# Minibinder design against a bacterial CdiI immunity protein

A cysteine, set among phenylalanines, valines and acidic side chains, marks the site on this target, a bacterial CdiI immunity protein domain-containing protein. All structures and outcomes here are computed: each verdict comes from scoring a predicted interface, with nothing measured.

Target sequence: MSEVNYRASIFHYLEGMSDLKNQSEIGAVEAFCIWFDDLYYPCFDSSVYNHGVYEEGLEIFRSCFSEEELKAMSNYHNFIDSIVDEFVVERDWPEIQNDPNWIQLTEEAKIAVNAFNQ

Starting binder: SNVDLDLDELRRIVEDLVSRGDVDGLARFFRDLADYLEERGAEEATKKAETVYNYIEQFLKKDAGEGGMQYFKRAVRMLFYRLLKEIHKAQQ

Predicted starting complex, target first:
């Protein structure tokens, strides 16, 4: 059985995103794919539709977090989802990091990290 | 909106196209889907479908290598799932 720690993986990602100065230069699209496809997908995929097959997996995922952590993750998700469309066009890294919406994404990540540290 | 789409069928079509690396097929599919959604007034879904289409068109203009194709497939899947959520909302 996988011992993948959902909480640790989410926290590590959010910590990396929360530090604008030291962010990994992987680009915006890769940062989105990691969040949507690798990390938050149990909540994201289930929210599109639920055929009963995903309900147990979603409950297992959610059980790894406090309600405060889940709320912070949901807030981060809603924000990152609101900006995806403007960042999927090729942009150089300095331009991305100076974009007010990217900077706000960093702040949303900081808020989430704080919730995890409670 | 009067959007009436089978989300499971859309998922099967896109996954088949992505798995085969049929970039031209993907462009045509998402162009047609965006047009369908626009005609039905599904504004948010239309935006997301156009986002996927525009991303695919940018890829077609580049001569990306092997890593570029894997990266492309991953991004298209992510953008498509966001679009599926909007289509689902439009049908509620």
């Amino acid at each position: 059985m996988s011992e993948v720690n959902y909480r640790a993986s989410i926290f590590h990602y959010l910590e990396g995103m929360s530090d604008l100065k030291n962010q990994s230069e992987i680009g915006a699209v890769e940062a989105f794919c990691i969040w949507f496809d690798d990390l938050y997908y149990p909540c994201f995929d289930s929210s599109v539709y639920n055929h009963g097959v995903y309900e147990e997996g979603l409950e297992i995922f959610r059980s790894c977090f406090s309600e405060e952590e889940l709320k912070a993750m949901s807030n981060y998700h809603n924000f990152i989802d609101s900006i995806v469309d403007e960042f999927v066009v090729e942009r150089d890294w300095p331009e991305i990091q100076n974009d007010p919406n990217w900077i706000q994404l960093t702040e949303e990540a900081k808020i989430a990290v704080n919730a995890f540290n409670q | 909106s009067n959007v009436d789409l089978d989300l499971d069928e859309l998922r099967r079509i896109v996954e088949d196209l992505v798995s085969r690396g049929d970039v031209d097929g993907l462009a045509r599919f998402f162009r047609d889907l965006a047009d369908y959604l626009e005609e039905r007034g599904a504004e948010e879904a239309t935006k997301k479908a156009e986002t996927v289409y525009n991303y695919i068109e940018q890829f077609l203009k580049k001569d990306a290598g092997e890593g570029g194709m894997q990266y492309f497939k991953r991004a298209v899947r992510m953008l498509f799932y966001r679009l599926l959520k909007e289509i689902h909302k439009a049908q509620q």

Mutations are always in the binder, and each variant is built on and compared with the running best.

1. Y81R replaces a helix 4 tyrosine that only grazes target Val48. The modelled interaction gets stronger, and the mutation is kept. Arg81 forms a salt bridge with target Asp37, while binder Gln58 and Lys85 gain hydrogen bonds to the target backbone. Engaging a nearly idle position probably helps.

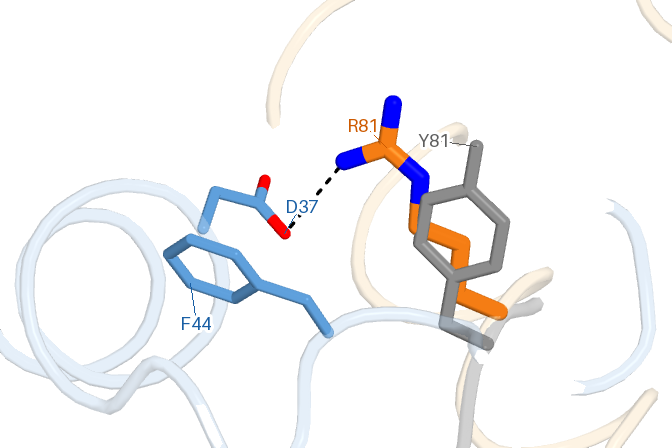
Y81R beside target Asp37 and Phe44, with the old side chain gray, the new one orange and target residues blue. The close-ups each come from a single predicted structure, whose polar contacts are dashed; some don't hold up in repeat predictions, and the text doesn't count them.

2. R11K, Q58R and R74H alter residues that contact, respectively, target Asp45 and Ser47; Val89 and Glu90; and Glu30, Cys33 and Asp38. The variant is far inferior by the score and has no reliable pose. Histidine, short and mostly neutral, may fail to replace Arg74's salt bridges, though no mutation is isolated.

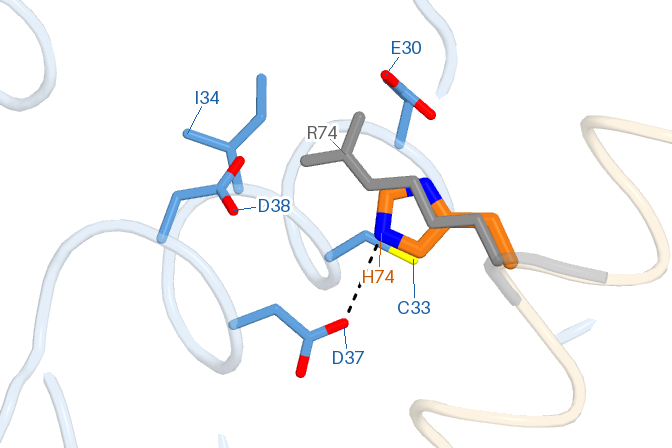
R74H with target Glu30, Cys33 and Asp38.

3. M78F changes a helix 4 methionine lying against target Cys33, Phe36 and Asp37. The score is essentially level, so methionine stays. The ring reaches target Phe32 and Val84, but binder Arg82 loses its salt bridge to target Asp85, perhaps offsetting the added packing.

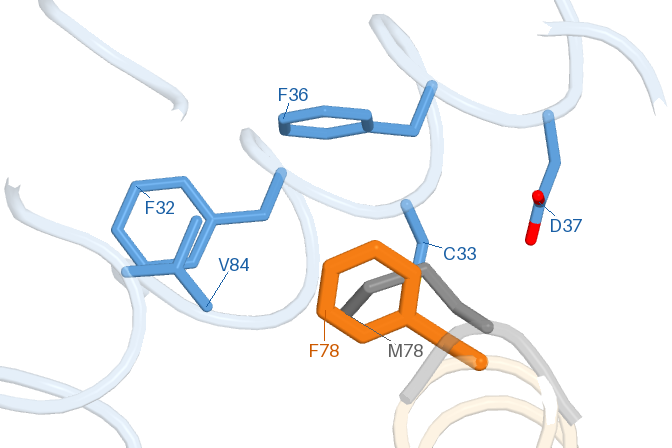
M78F among target Phe32, Cys33, Phe36 and Val84.

4. Y71F removes the hydroxyl from a helix 4 tyrosine that rests on target Val29 and Glu30 and hydrogen-bonds to the latter's backbone. The modelled interaction is about unchanged, and the mutation is not kept. Phenylalanine retains the packing, suggesting that the hydrogen bond is dispensable.

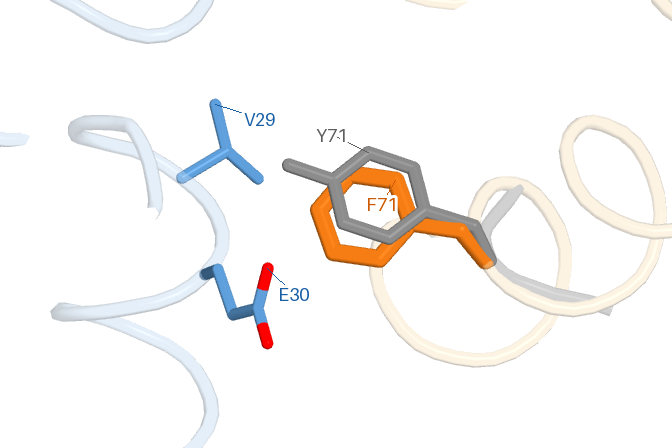
Y71F next to target Val29 and Glu30.

5. R11K, Y55V and K85I replace the binder's contacts with target Asp45 and Ser47, Val88, and the Cys43 backbone, respectively. The modelled interaction gets much weaker. Lys11 trades its polar bonds for contact with target Tyr49, Val55 still meets target Val88, and Ile85 finds no stable partner. Lost polar bonds, including those from binder Lys48 and Gln58, are a plausible cause.

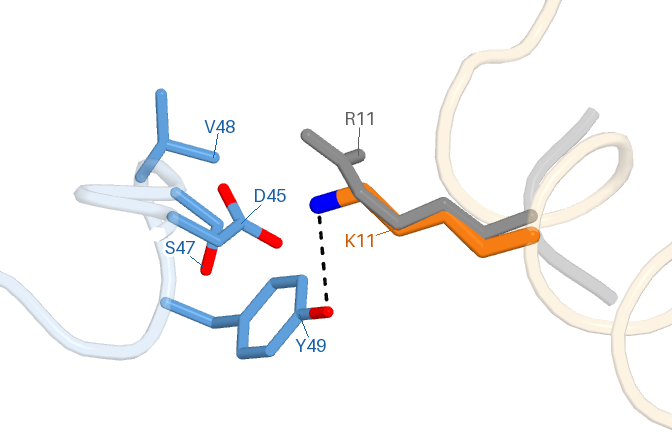
R11K near target Asp45, Ser47 and Tyr49.

6. Y71I, R74K, M78Y and L84R all fall in helix 4. The first three positions touch the target between Val29 and Asp38, while Leu84 has no lasting contact. By the score, this variant is inferior. Tyr78 and Arg84 hydrogen-bond to target Asp81 and Ser47, but Ile71 loses target Val29 and Lys74 loses target Glu30. The new bonds apparently cannot cover the losses.

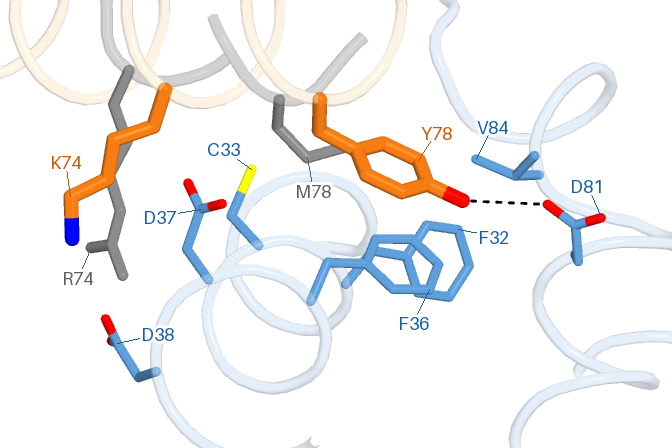
R74K and M78Y with target Cys33, Phe36, Asp38 and Asp81.

7. A75V, R82K and L84F change an alanine skimming target Val29 and Cys33, an arginine salt-bridged to target Asp81 and Asp85, and the unengaged leucine. The result is far inferior by the score, with the binder's placement uncertain. Lysine may not reproduce arginine's spread of hydrogen bonds, or valine may crowd the interface.

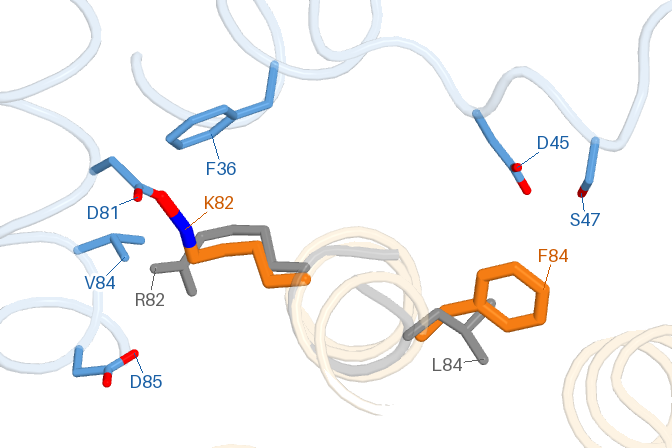
R82K and L84F with target Asp45, Ser47, Asp81 and Asp85.

8. K48R and K62R swap lysines paired with target Asp85 and Glu90, while Y71F and R74Y alter contacts around target Glu30 and Asp38. The modelled interaction becomes far weaker, and no dependable complex emerges. Since Y71F alone is tolerated, losing Arg74's charge is a likelier suspect.

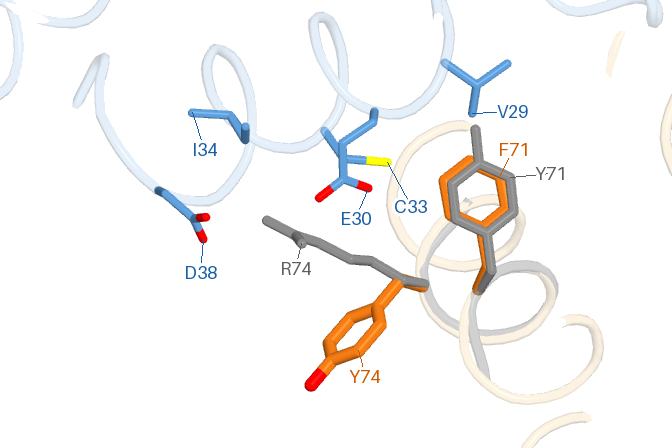
Y71F and R74Y, overlaid on the earlier pose, near target Val29, Glu30 and Asp38.

9. Q58V, K62R, A75L and L79S affect three residues touching the target's Val88–Glu90 loop, plus Ala75 near target Val29 and Cys33. The score marks the variant as far inferior. Its pose is too uncertain to interpret, although serine would be a poor substitute for leucine against target Val88.

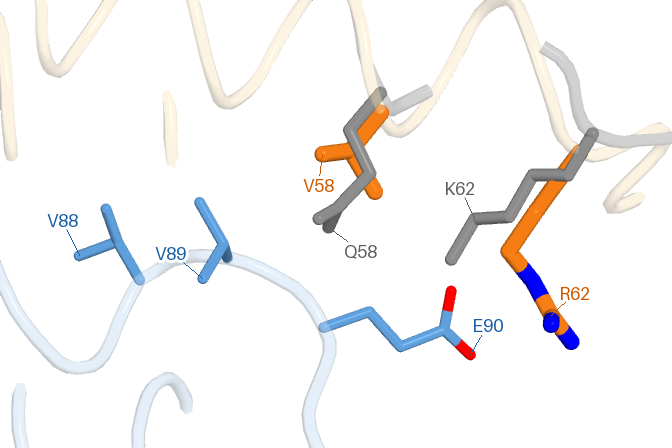
Q58V and K62R, overlaid on the earlier pose, beside target Val88, Val89 and Glu90.

10. Y71L puts an aliphatic side chain where tyrosine meets target Val29 and Glu30. This gives a stronger modelled interaction and a new running best. Leucine keeps both packing contacts without the hydrogen bond, and binder Tyr55 now reaches target Val29. Its shape may let the neighbouring side chains settle closer.

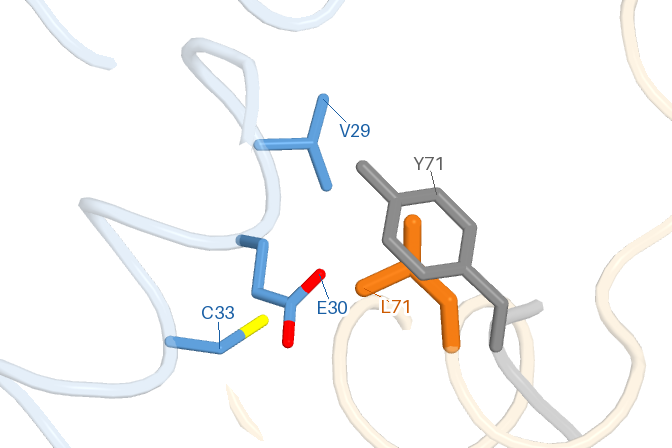
Y71L with target Val29, Glu30 and Cys33.

11. L71V shortens that leucine, which sits against target Val29 and Glu30. The modelled interaction weakens, so leucine remains. Valine scarcely reaches either residue, and binder Tyr55 loses target Val29. Reach and shape seem to matter here as well as hydrophobicity.

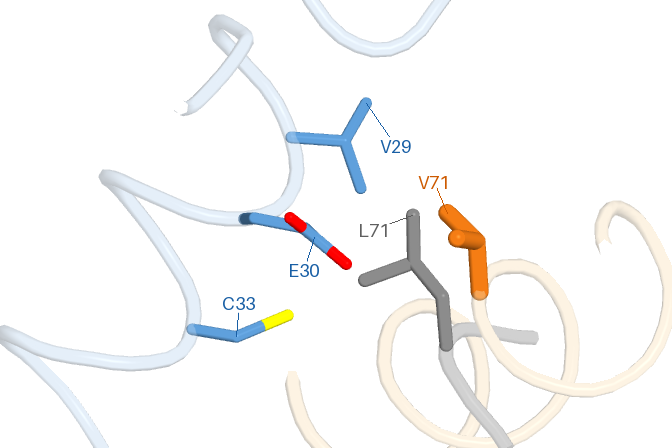
L71V with target Val29, Glu30 and Cys33.

12. M78K, R81M, R82L and L84I replace the methionine on target Cys33 and Phe36, the arginines paired with target Asp37, Asp81 and Asp85, and the free leucine. The variant proves far inferior by the score and cannot be placed confidently. Putting charge against a nonpolar patch while removing Arg82's salt bridges could explain this.

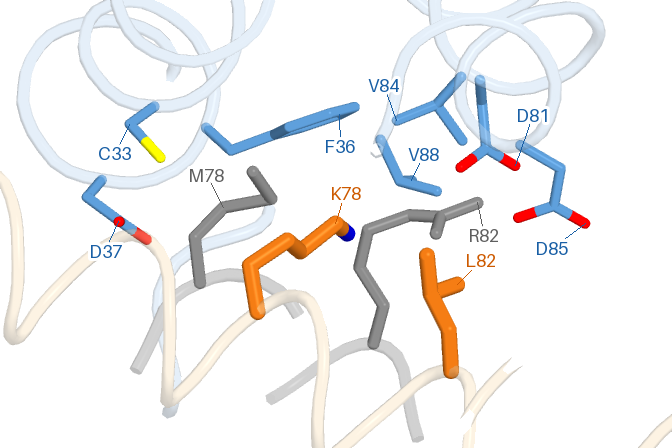
M78K and R82L with target Cys33, Phe36, Asp81 and Asp85.

13. Y55M, L71Y, R74Y and L79R change residues that together cover target Val29, Glu30, Cys33, Asp38 and Val88. A much weaker modelled interaction follows, without a trustworthy pose. Besides undoing Y71L, the variant removes a salt bridge and brings charge toward target Val88, any of which may contribute.

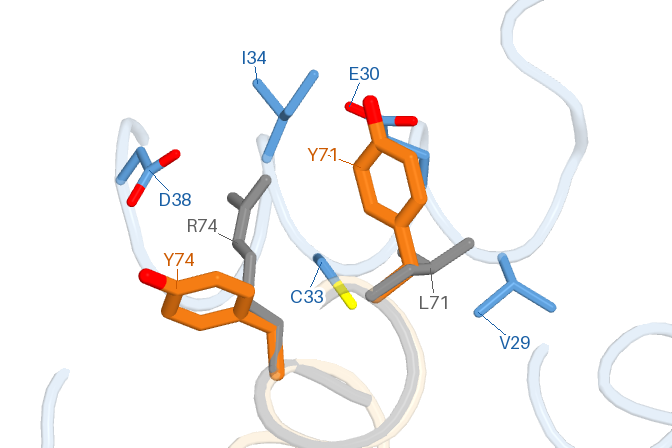
L71Y and R74Y, overlaid on the earlier pose, near target Glu30, Cys33 and Asp38.

14. D35E, T51V and M78F alter a helix 2 aspartate without stable target contact, a helix 3 threonine on target Asp85, and the methionine on target Cys33 and Phe36. The variant is superior by the score, and all three carry forward. Glu35 stays unengaged, Val51 keeps threonine's contact, and Phe78 adds target Phe32 and Val84. The ring plausibly suits this hydrophobic patch, but M78F alone is neutral in variant 3, so the gain may depend on its companions or on Leu71.

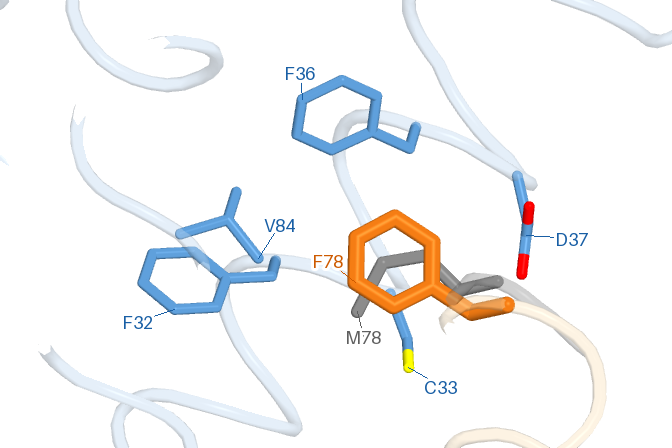
M78F against target Phe32, Cys33, Phe36 and Val84.

15. D16S, L33A and G65D change residues with no stable target contact, while R81F replaces the arginine that pairs with target Asp37 and leans on Asp45. The modelled interaction strengthens, and all four join the running best. Phe81 keeps only the Asp45 contact, and binder Arg11 gains a salt bridge to that same aspartate. Charge at binder position 81 thus appears optional, though no single mutation can be credited.

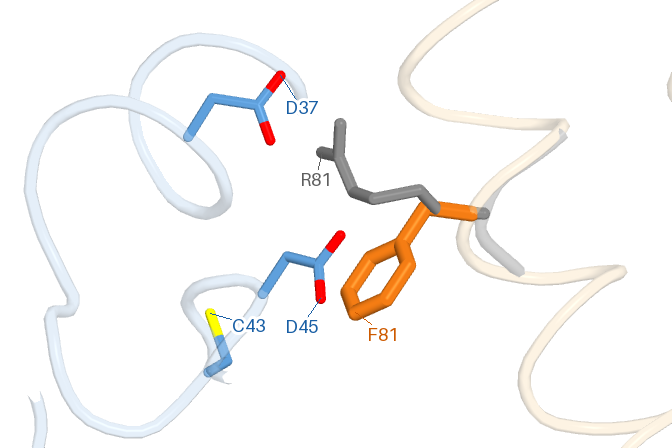
R81F near target Asp37, Cys43 and Asp45.

16. K48H, R74I, F81Y and R82M replace the basic partners of target Asp38, Asp81 and Asp85, along with the ring on target Asp45. By the score the result is far inferior, and its pose is unresolved. Stripping positive charge from opposite so acidic a surface is the likely cause.

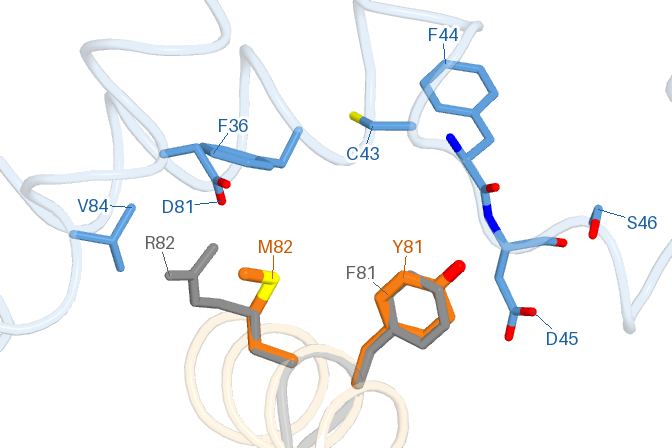
R82M and F81Y, overlaid on the earlier pose, with target Phe36, Asp45 and Asp81.

17. Q58D, L71I and F78I alter the glutamine on target Val89 and Glu90, the leucine on target Glu30, and the ring in the hydrophobic patch. The modelled interaction is much weaker. Asp58 and Ile71 hardly reach the target, Ile78 loses target Phe32 and Val84, and binder Arg11 and Phe81 release target Asp45. Poorer packing and repulsion from target Glu90 may both contribute.

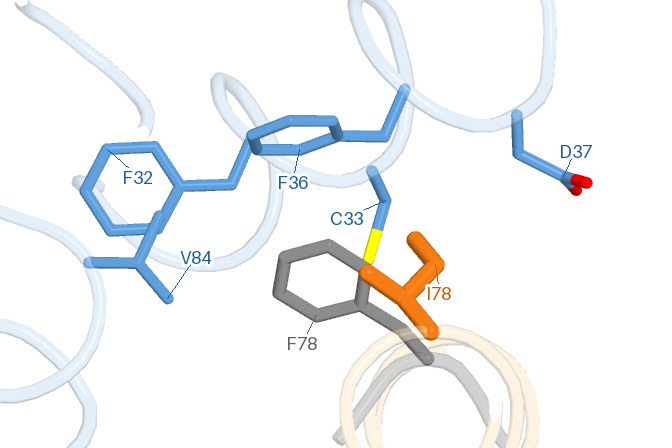
F78I among target Phe32, Cys33, Phe36 and Val84.

18. K62R exchanges the loop lysine salt-bridged to target Glu90. The score hardly moves, and lysine is retained. Arginine only brushes the glutamate, suggesting that this bridge adds little.

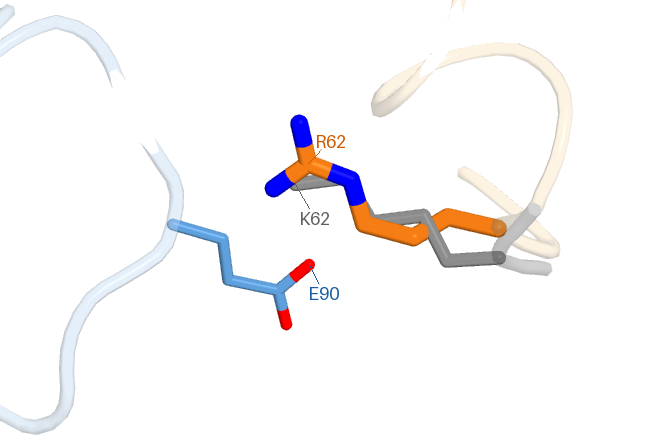
K62R beside target Glu90.

The overall best is variant 15, far superior to the start by the score and with a confidently predicted interface. It carries D16S, L33A, D35E, T51V, G65D, Y71L, M78F and Y81F.

Final binder: SNVDLDLDELRRIVESLVSRGDVDGLARFFRDAAEYLEERGAEEATKKAEVVYNYIEQFLKKDADEGGMQLFKRAVRFLFFRLLKEIHKAQQ

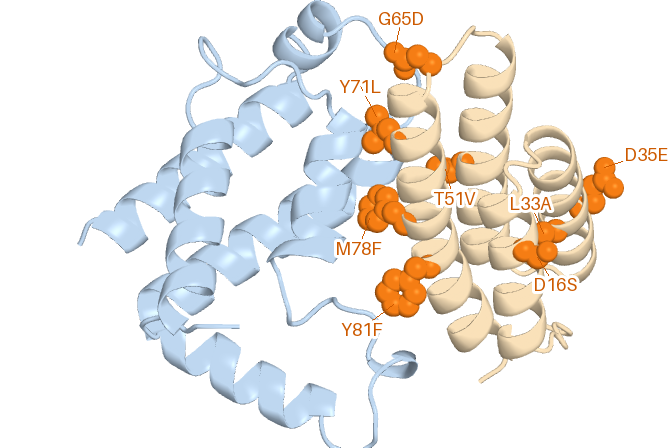
The final complex, with the target pale blue, the binder pale orange and side chains that differ from the start as orange spheres.

The predictions favor a binder whose helix 4 combines hydrophobic packing with positive charge. Binder Phe78 covers target Phe32, Cys33, Phe36 and Val84, and binder Leu79 meets target Val88. Leucine does best at binder position 71, and phenylalanine serves at 81. Binder Arg74 pairs with target Asp38, and binder Arg82 with target Asp81 and Asp85. Around them, binder Arg11, Lys48 and Gln58 make polar contacts with target Asp45, Asp85 and Glu90, respectively.

The predictions disfavor shortening Leu71 to valine. They also disfavor replacing Arg11, Gln58, Arg74 or Arg82, or placing charge at binder positions 78 and 79, although that evidence comes entirely from combined mutations.